# Editing a minibinder against an aminoglycoside adenylyltransferase domain protein

The target was an aminoglycoside adenylyltransferase domain-containing protein from Bacillaceae.

Target sequence: MLGPDITERPMNISSQHLTSYVLENMNSYWAGRINTLENSIENIKKLPTNEIEEEIEWTVLGLLRQFYTLKELSITSKAGAGEYGLLNLPEEWHDIINEALNIRKKTMDRVFNSDEHRVHEALNFSKYLIQYCNRIQHND

Starting binder sequence: QEEEEEREALQDAFEDFKRMMEKAATGGGLSPSRREAFRFFFRRLQRALDDAESNGEEVDAAELVAIFAIHI

Predicted structure:
Amino acid sequence: MLGPDITERPMNISSQHLTSYVLENMNSYWAGRINTLENSIENIKKLPTNEIEEEIEWTVLGLLRQFYTLKELSITSKAGAGEYGLLNLPEEWHDIINEALNIRKKTMDRVFNSDEHRVHEALNFSKYLIQYCNRIQHND
Amino acid sequence: QEEEEEREALQDAFEDFKRMMEKAATGGGLSPSRREAFRFFFRRLQRALDDAESNGEEVDAAELVAIFAIHI
């Protein structure tokens, strides 16, 4: 069936625009950030804990906001994105998602005892999520 | 209801933006990565504004939040 019916609501142009922006950004800006993170990981692991935590929170929850938008065609907060990830992604990633949520909520709880481990898990999760998002968008 | 959720998401991102500006003002500055994020943010925001003006439309609130969310 082609063409819109004039008695139906117009297509939601903002949803298409939003999804296009998000996916393009995931595949360019964020993929570039992840590559940079991987190439400098030995230096990042030596940063003060607060700087490592900022990087983890920004990267993990930022990508999860984009995942939410691609799946739900809507927007959410960082905390909401983290909770969405816990409901919608494999259990193997829940530790790093909870770590990012704990950082955002400013609790003293840590899931990983090592800053080195946290950084590696954030990197691995980020690569997984970008790949997964591309898969779900191509398999509509 | 969806407009309220969009507003809450925008407010969440704006609070992070304010926190980053406060960090920049305290003498530590922004990391190179965060400075680059700001440059991309302003470039993307300007592009969205220019496109809306060319089409005689307003910028979509959801698009604004996405621009914030990607870079902030």

Every structure and binding effect described here was predicted by computer rather than measured.

Round 1. With arginine in place of Glu5 and tyrosine in place of His71, the binder's predicted affinity rose. On helix 1, Glu5 had lacked a lasting partner, whereas Arg5 hydrogen-bonded to target Tyr68 and lay against both it and Thr76. On helix 3, Tyr71 kept the histidine's contact with target Tyr29 and added a hydrogen bond to Asn25. Either edit could have helped, and both were carried into the parent, the best design so far.

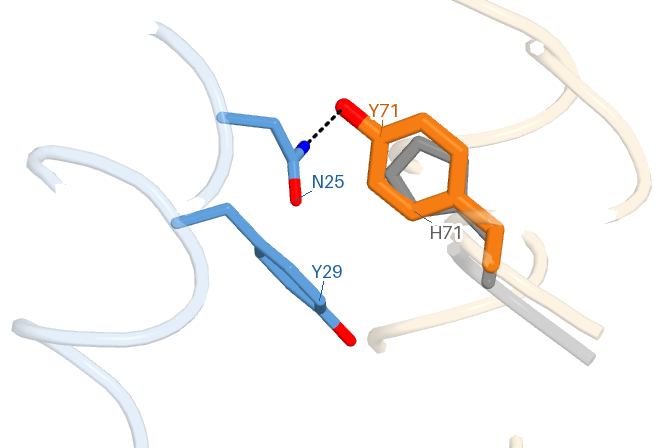
Tyrosine in place of binder His71 beside target Asn25 and Tyr29, with the old side chain gray, the new one orange and target residues blue. Throughout, dashed lines are the polar contacts of just the one model drawn; the discussion ignores those that don't recur across predictions.

Round 2. Tyrosine in place of Ala62, together with alanine in place of Ile72, was highly unfavorable for predicted binding. Tyr62 gained a contact from helix 3 to target Met11, but the binder's last residue lost its backbone hydrogen bond to target Lys78. Nearby, binder Ile70 lost its bond to target Trp30, and binder Tyr71 left target Tyr29. A loosened chain end may have outweighed the new packing.

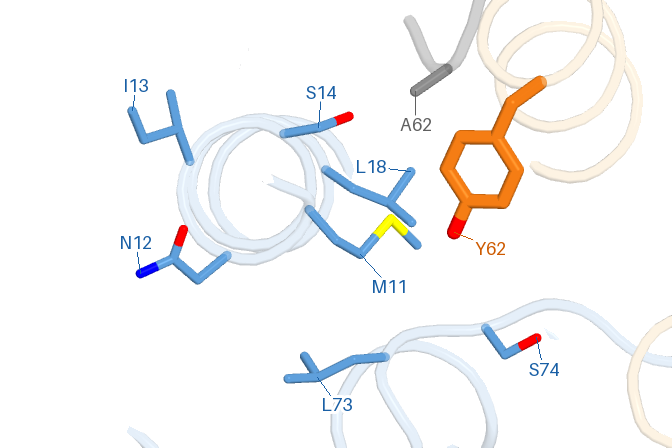
Tyrosine in place of binder Ala62, with target residues including Met11, Ile13 and Leu18.

Round 3. Glutamate in place of Ala9, on helix 1, strongly disfavored modelled binding. The alanine had nestled against target Ile75 and Thr76, and the variant could not be placed on the target with confidence. A spot that suited a methyl group probably had no room for a longer, charged side chain.

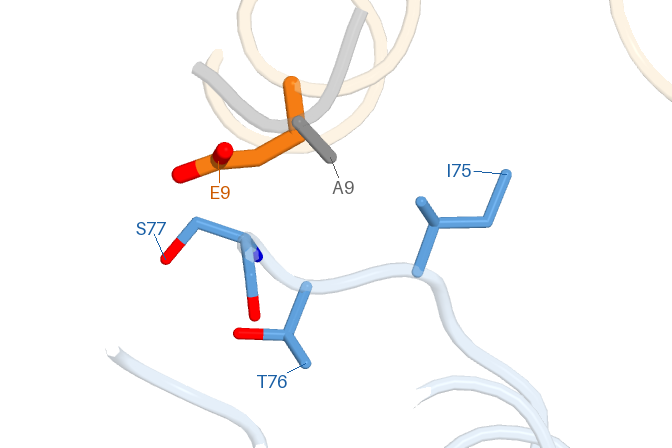
Glutamate in place of binder Ala9, with target Ile75, Thr76 and Ser77.

Round 4. The variant with tyrosine in place of Glu63 was predicted to bind about as tightly as the parent. This helix 3 glutamate had no consistent contact at that stage, while the new ring rested against target Tyr21. The added contact brought no clear benefit, and the parent stayed.

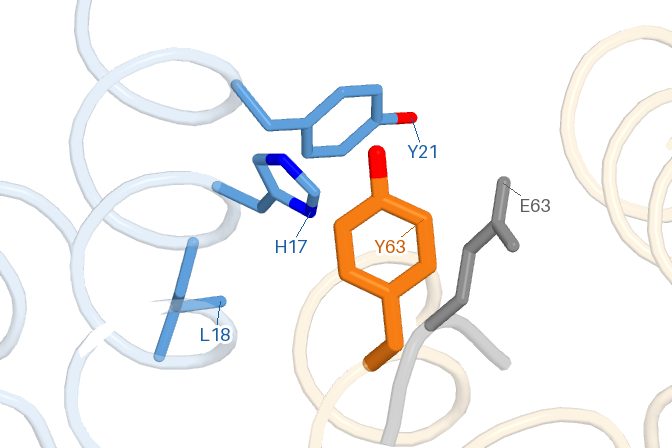
Tyrosine in place of binder Glu63, with target His17, Leu18 and Tyr21.

Round 5. With glutamine in place of Phe40 and aspartate in place of Glu58, computed binding was essentially unaffected. Gln40, on helix 2, leaned on target Tyr29 as the phenylalanine had, suggesting that this contact did not require an aromatic ring. Neither acid at binder position 58, in a loop, held a contact with the target. The edits were not kept.

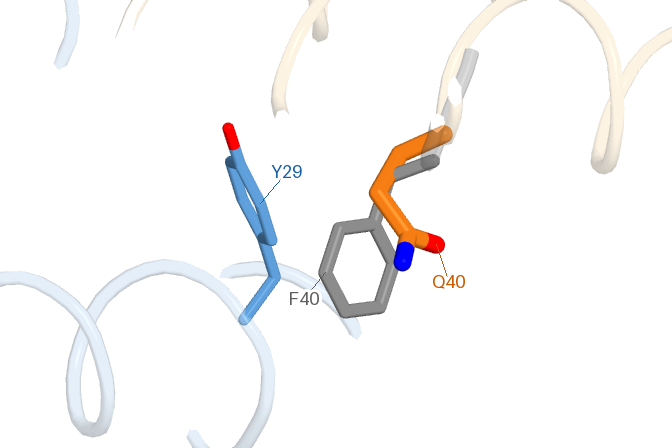
Glutamine in place of binder Phe40, beside target Tyr29.

Round 6. With phenylalanine in place of Leu10 and leucine in place of Phe40, the binder was expected to bind much as before. Position 10 on helix 1 had no regular partner with either side chain, and Leu40 preserved the packing against target Tyr29. A hydrogen bond appeared between binder Ser33 and target Arg33, but the variant did not displace the parent.

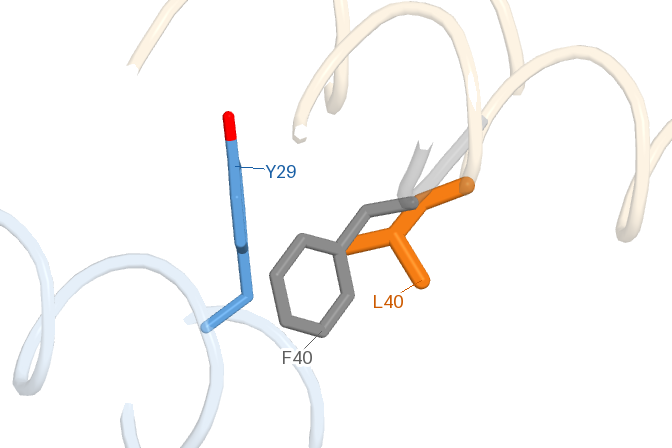
Leucine in place of binder Phe40, beside target Tyr29.

Round 7. With tyrosine introduced in place of Asp16, predicted affinity fell sharply. From helix 1, the aspartate had formed salt bridges with target Lys78 and Arg104, and without it no reliable binding pose emerged. A bulky, neutral ring cannot supply that charge pairing, so Asp16 was probably an anchor.

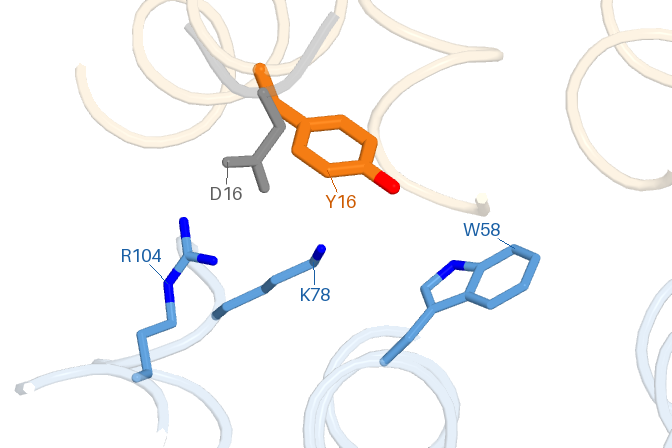
Tyrosine in place of binder Asp16, laid onto the parent's pose, with target Trp58, Lys78 and Arg104.

Round 8. Arginine in place of Glu3, paired with asparagine in place of Phe40, was favorable for predicted binding. Position 3 on helix 1 made no lasting contact before or after, while Asn40 stayed against target Tyr29 and added a hydrogen bond to Asn25. The binder also shifted, so that its Arg44 paired with target Glu24 and its Ser33 bonded to target Arg33, while its Lys23 parted from target Glu54. The gain could not be assigned to one edit, and both entered the parent.

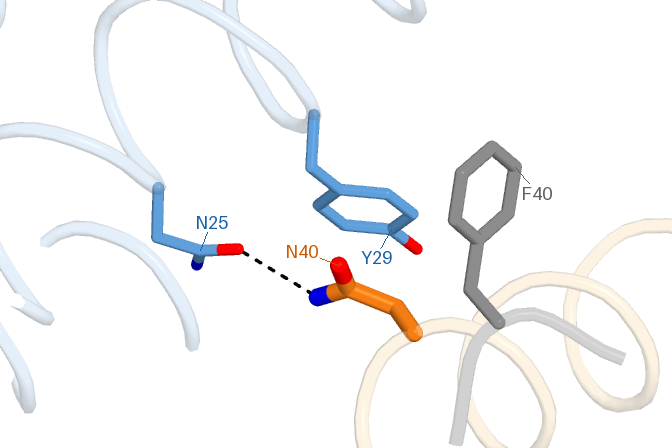
Asparagine in place of binder Phe40, with target Asn25 and Tyr29.

Round 9. Glutamate in place of Ala48 and leucine in place of Tyr71 together disfavored modelled binding. On helix 2, Glu48 hydrogen-bonded to target Tyr21, which the alanine had only grazed. Leu71 packed among target Tyr21, Val22 and Asn25 and made backbone hydrogen bonds, but lacked the tyrosine's bond to the Tyr21 backbone. Binder Glu63 also lost the hold it had by then acquired on Tyr21. These losses may have counted for more than the gains.

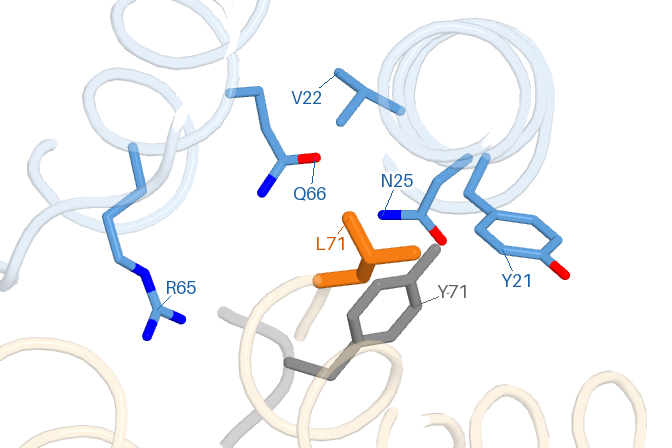
Leucine in place of binder Tyr71, with target Tyr21, Val22, Asn25, Arg65 and Gln66.

Round 10. The variant with tryptophan in place of Arg44 and threonine in place of Ala69 was predicted to bind less tightly than the parent. Trp44 still lay against target Tyr21 from helix 2, but could not replace the salt bridge to Glu24. On helix 3, Thr69 kept the backbone hydrogen bond to target Arg65 and lost the packing on Ile75. The missing charge, or a hydroxyl near a hydrophobic partner, could have been responsible.

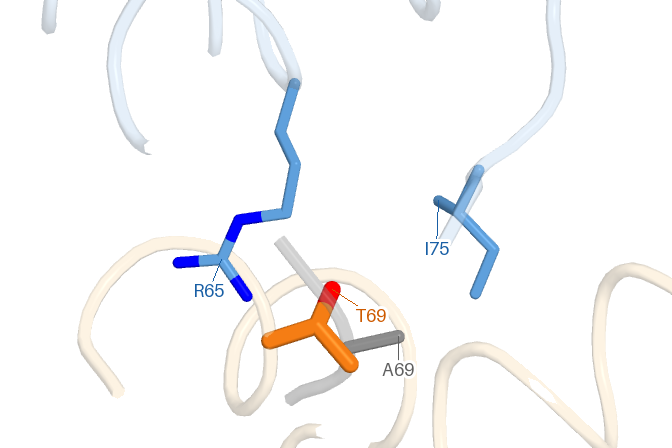
Threonine in place of binder Ala69, with target Arg65 and Ile75.

Round 11. With proline in place of Glu8 and leucine in place of Ile72, computed binding was far worse, and the binder's position became uncertain. Glu8 had only brushed target Ser77, and Ile72 had only skimmed target Trp58, Arg65 and Lys78, so lost contacts explained little. Proline, which lacks the backbone hydrogen that helices rely on, may have distorted helix 1 right beside Ala9, though it was not tested alone.

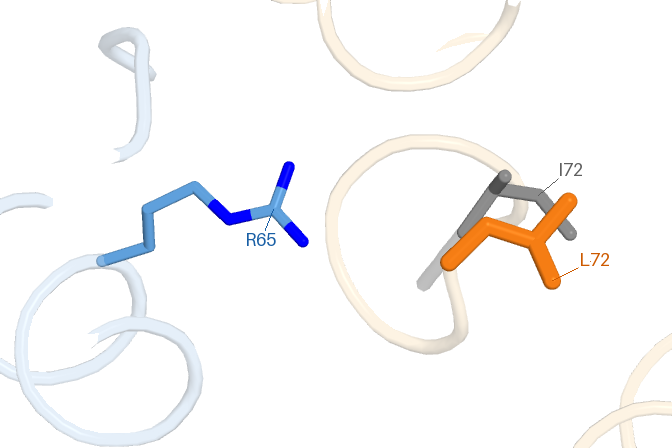
Leucine in place of binder Ile72, beside target Arg65.

Round 12. With glutamate in place of Tyr71, the binder was expected to bind far less avidly. The tyrosine had packed against target Asn25 and hydrogen-bonded to the backbone of Tyr21. Glu71 offered only a hydrogen bond to Asn25, and binder Glu63 lost its bond to target Tyr21. This single edit suggested that the site suited a large, uncharged ring able to donate a hydrogen bond.

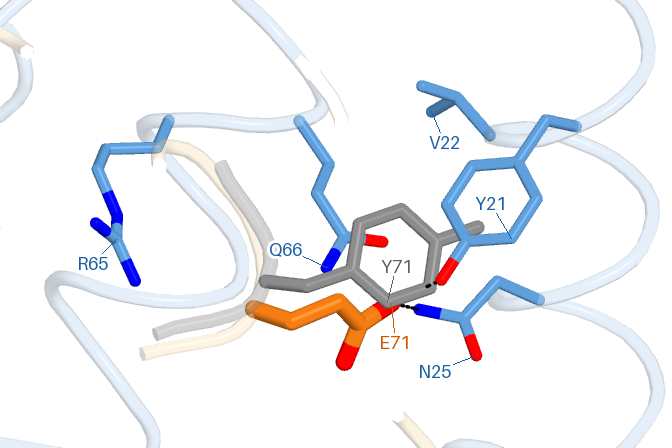
Glutamate in place of binder Tyr71, with target Tyr21, Val22, Asn25, Arg65 and Gln66.

Round 13. With aspartate in place of Glu36 and tyrosine in place of Ile70, predicted affinity dropped steeply. On helix 2, the shorter acid lost the salt bridge to target Arg33 and scarcely reached Tyr29. On helix 3, Ile70 had packed against target Gln66 and Ile75, with backbone bonds to Arg65 and Gln66, whereas Tyr70 rested only on target Asn25 in a shifted pose. The ring may have been too large for the site, although the shortened acid could have shared the blame.

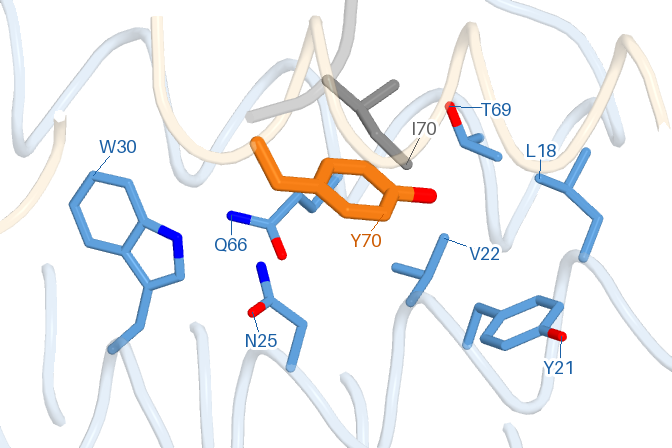
Tyrosine in place of binder Ile70, with the parent laid onto the new pose near target Tyr21, Val22, Asn25 and Gln66.

Round 14. Phenylalanine in place of Glu6, combined with aspartate in place of Ser33, was favorable for modelled binding. On helix 1, Phe6 gave up a hydrogen bond to target Ser74 but extended its packing from Ile75 to Met11 and Ile13, all hydrophobic. On helix 2, Asp33 turned a hydrogen bond with target Arg33 into a salt bridge and also bonded to Tyr29, despite sitting near the target's like-charged Glu55. Each edit plausibly suited its surroundings, and both joined the parent.

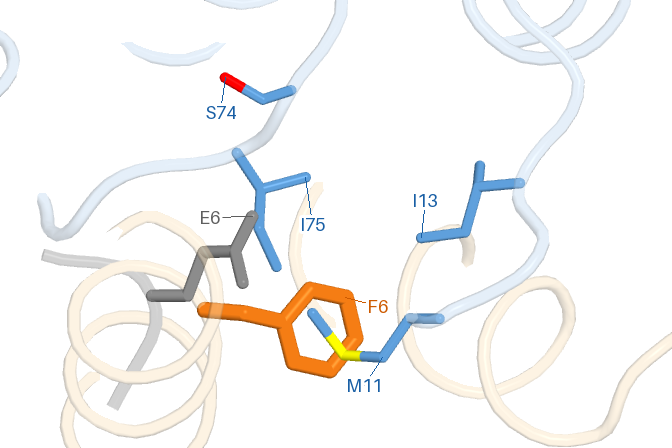
Phenylalanine in place of binder Glu6, with target Met11, Ile13, Ser74 and Ile75.

Round 15. Phenylalanine in place of Glu36 and serine in place of Glu63 together worked against predicted binding. Phe36 touched target Tyr29 as the glutamate had. Glu63 had packed against and hydrogen-bonded to target His17 and Tyr21, whereas the short serine bonded to Asn12 and Ile13 in a target loop. Binder Tyr71 also lost its packing on Tyr21. Exchanging a grip on the target's helix for loop contacts may have been a poor trade.

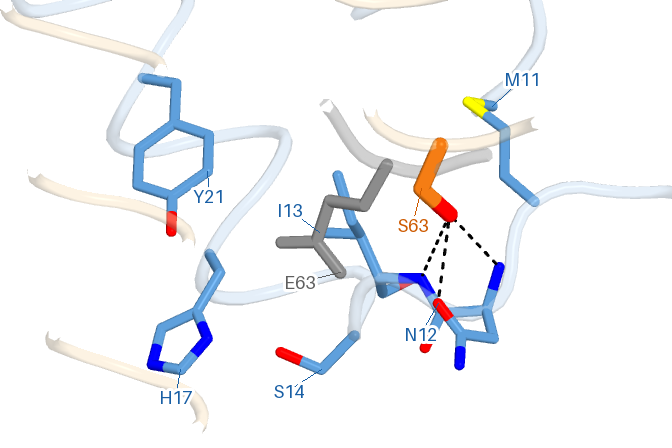
Serine in place of binder Glu63, with target residues including Asn12, Ile13, His17 and Tyr21.

Round 16. The variant with proline in place of Asp60 and arginine in place of Ile70 was predicted to bind much less tightly than the parent. The loop residue Asp60 had only faint contacts to lose. Ile70, however, had sat among target Val22, Gln66 and Ile75, and Arg70 kept neither that packing nor the backbone bonds, merely grazing target Tyr21 and Asn25 as the binder moved. A long, charged side chain probably fitted poorly there, though the proline may also have altered the loop.

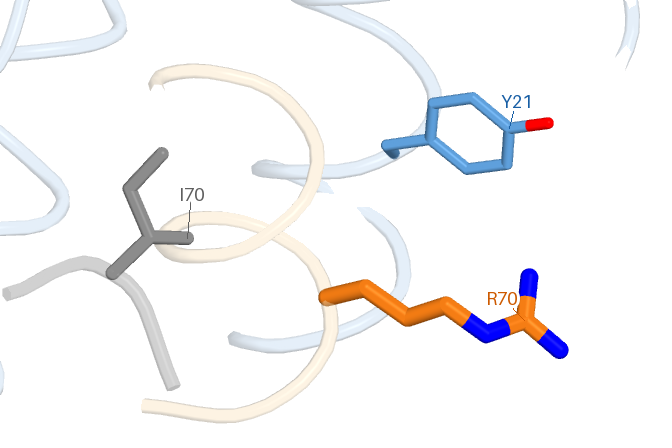
Arginine in place of binder Ile70, with the parent laid onto the new pose beside target Tyr21.

Round 17. With valine in place of Ala69, predicted affinity rose. Val69 retained the backbone hydrogen bond to target Arg65 and added packing against Arg65 and Ile75, although binder Ile70 lost its own bond to Arg65. A little more hydrophobic bulk apparently filled spare room. The similarly shaped but polar threonine had not made those contacts in round 10. The valine was kept.

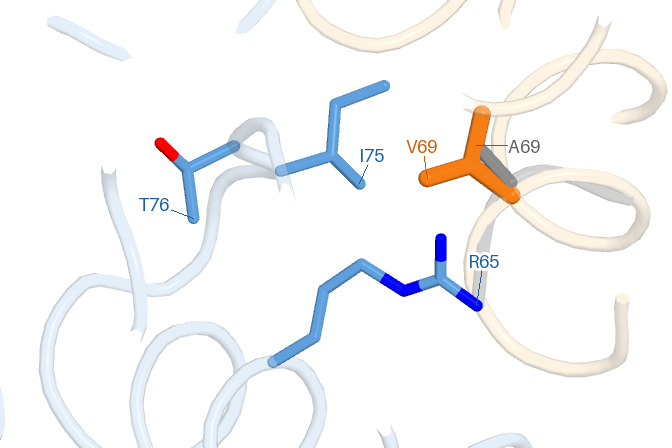
Valine in place of binder Ala69, with target Arg65, Ile75 and Thr76.

The design from round 17 was the best overall, with predicted binding far better than at the start. It carried Arg3, Arg5, Phe6, Asp33, Asn40, Val69 and Tyr71.

Final binder sequence: QERERFREALQDAFEDFKRMMEKAATGGGLSPDRREAFRNFFRRLQRALDDAESNGEEVDAAELVAIFVIYI

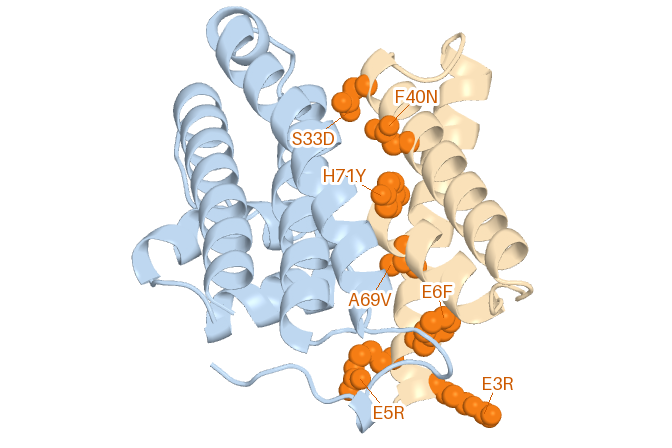
The final complex, with the target pale blue, the binder pale orange and side chains that differ from the start as orange spheres.

Against this target, the predictions favored close hydrophobic packing flanked by matched charges. On binder helix 1, that meant a small residue at position 9 against target Ile75 and Thr76, and an acid at position 16 facing target Lys78 and Arg104. Binder Asp12 engaged the same basic patch but was never varied. Arg5 against target Tyr68 and Phe6 against target Ile75 both arrived in favorable pairs of edits, so their individual worth remained unknown.

On helix 2, the favored design set an acid at position 33 opposite target Arg33 and arginine at position 44 opposite target Glu24, while position 40 tolerated both polar and hydrophobic side chains. On helix 3, the predictions preferred valine at 69, isoleucine at 70 and tyrosine at 71, which together combined packing and hydrogen bonds around target Tyr21, Val22, Asn25, Arg65 and Gln66. Binder Glu63 reached target His17 and Tyr21, although tyrosine there had been neutral in an earlier parent.

The clearest things to avoid, according to the predictions, were glutamate at binder position 9 or 71 and tyrosine in place of the acid at 16. Paired edits also cautioned against tyrosine or arginine at 70, proline within helix 1 and a trimmed side chain at 72. New contacts often failed to help when they came at the expense of those around target Tyr21, Ile75 and Lys78.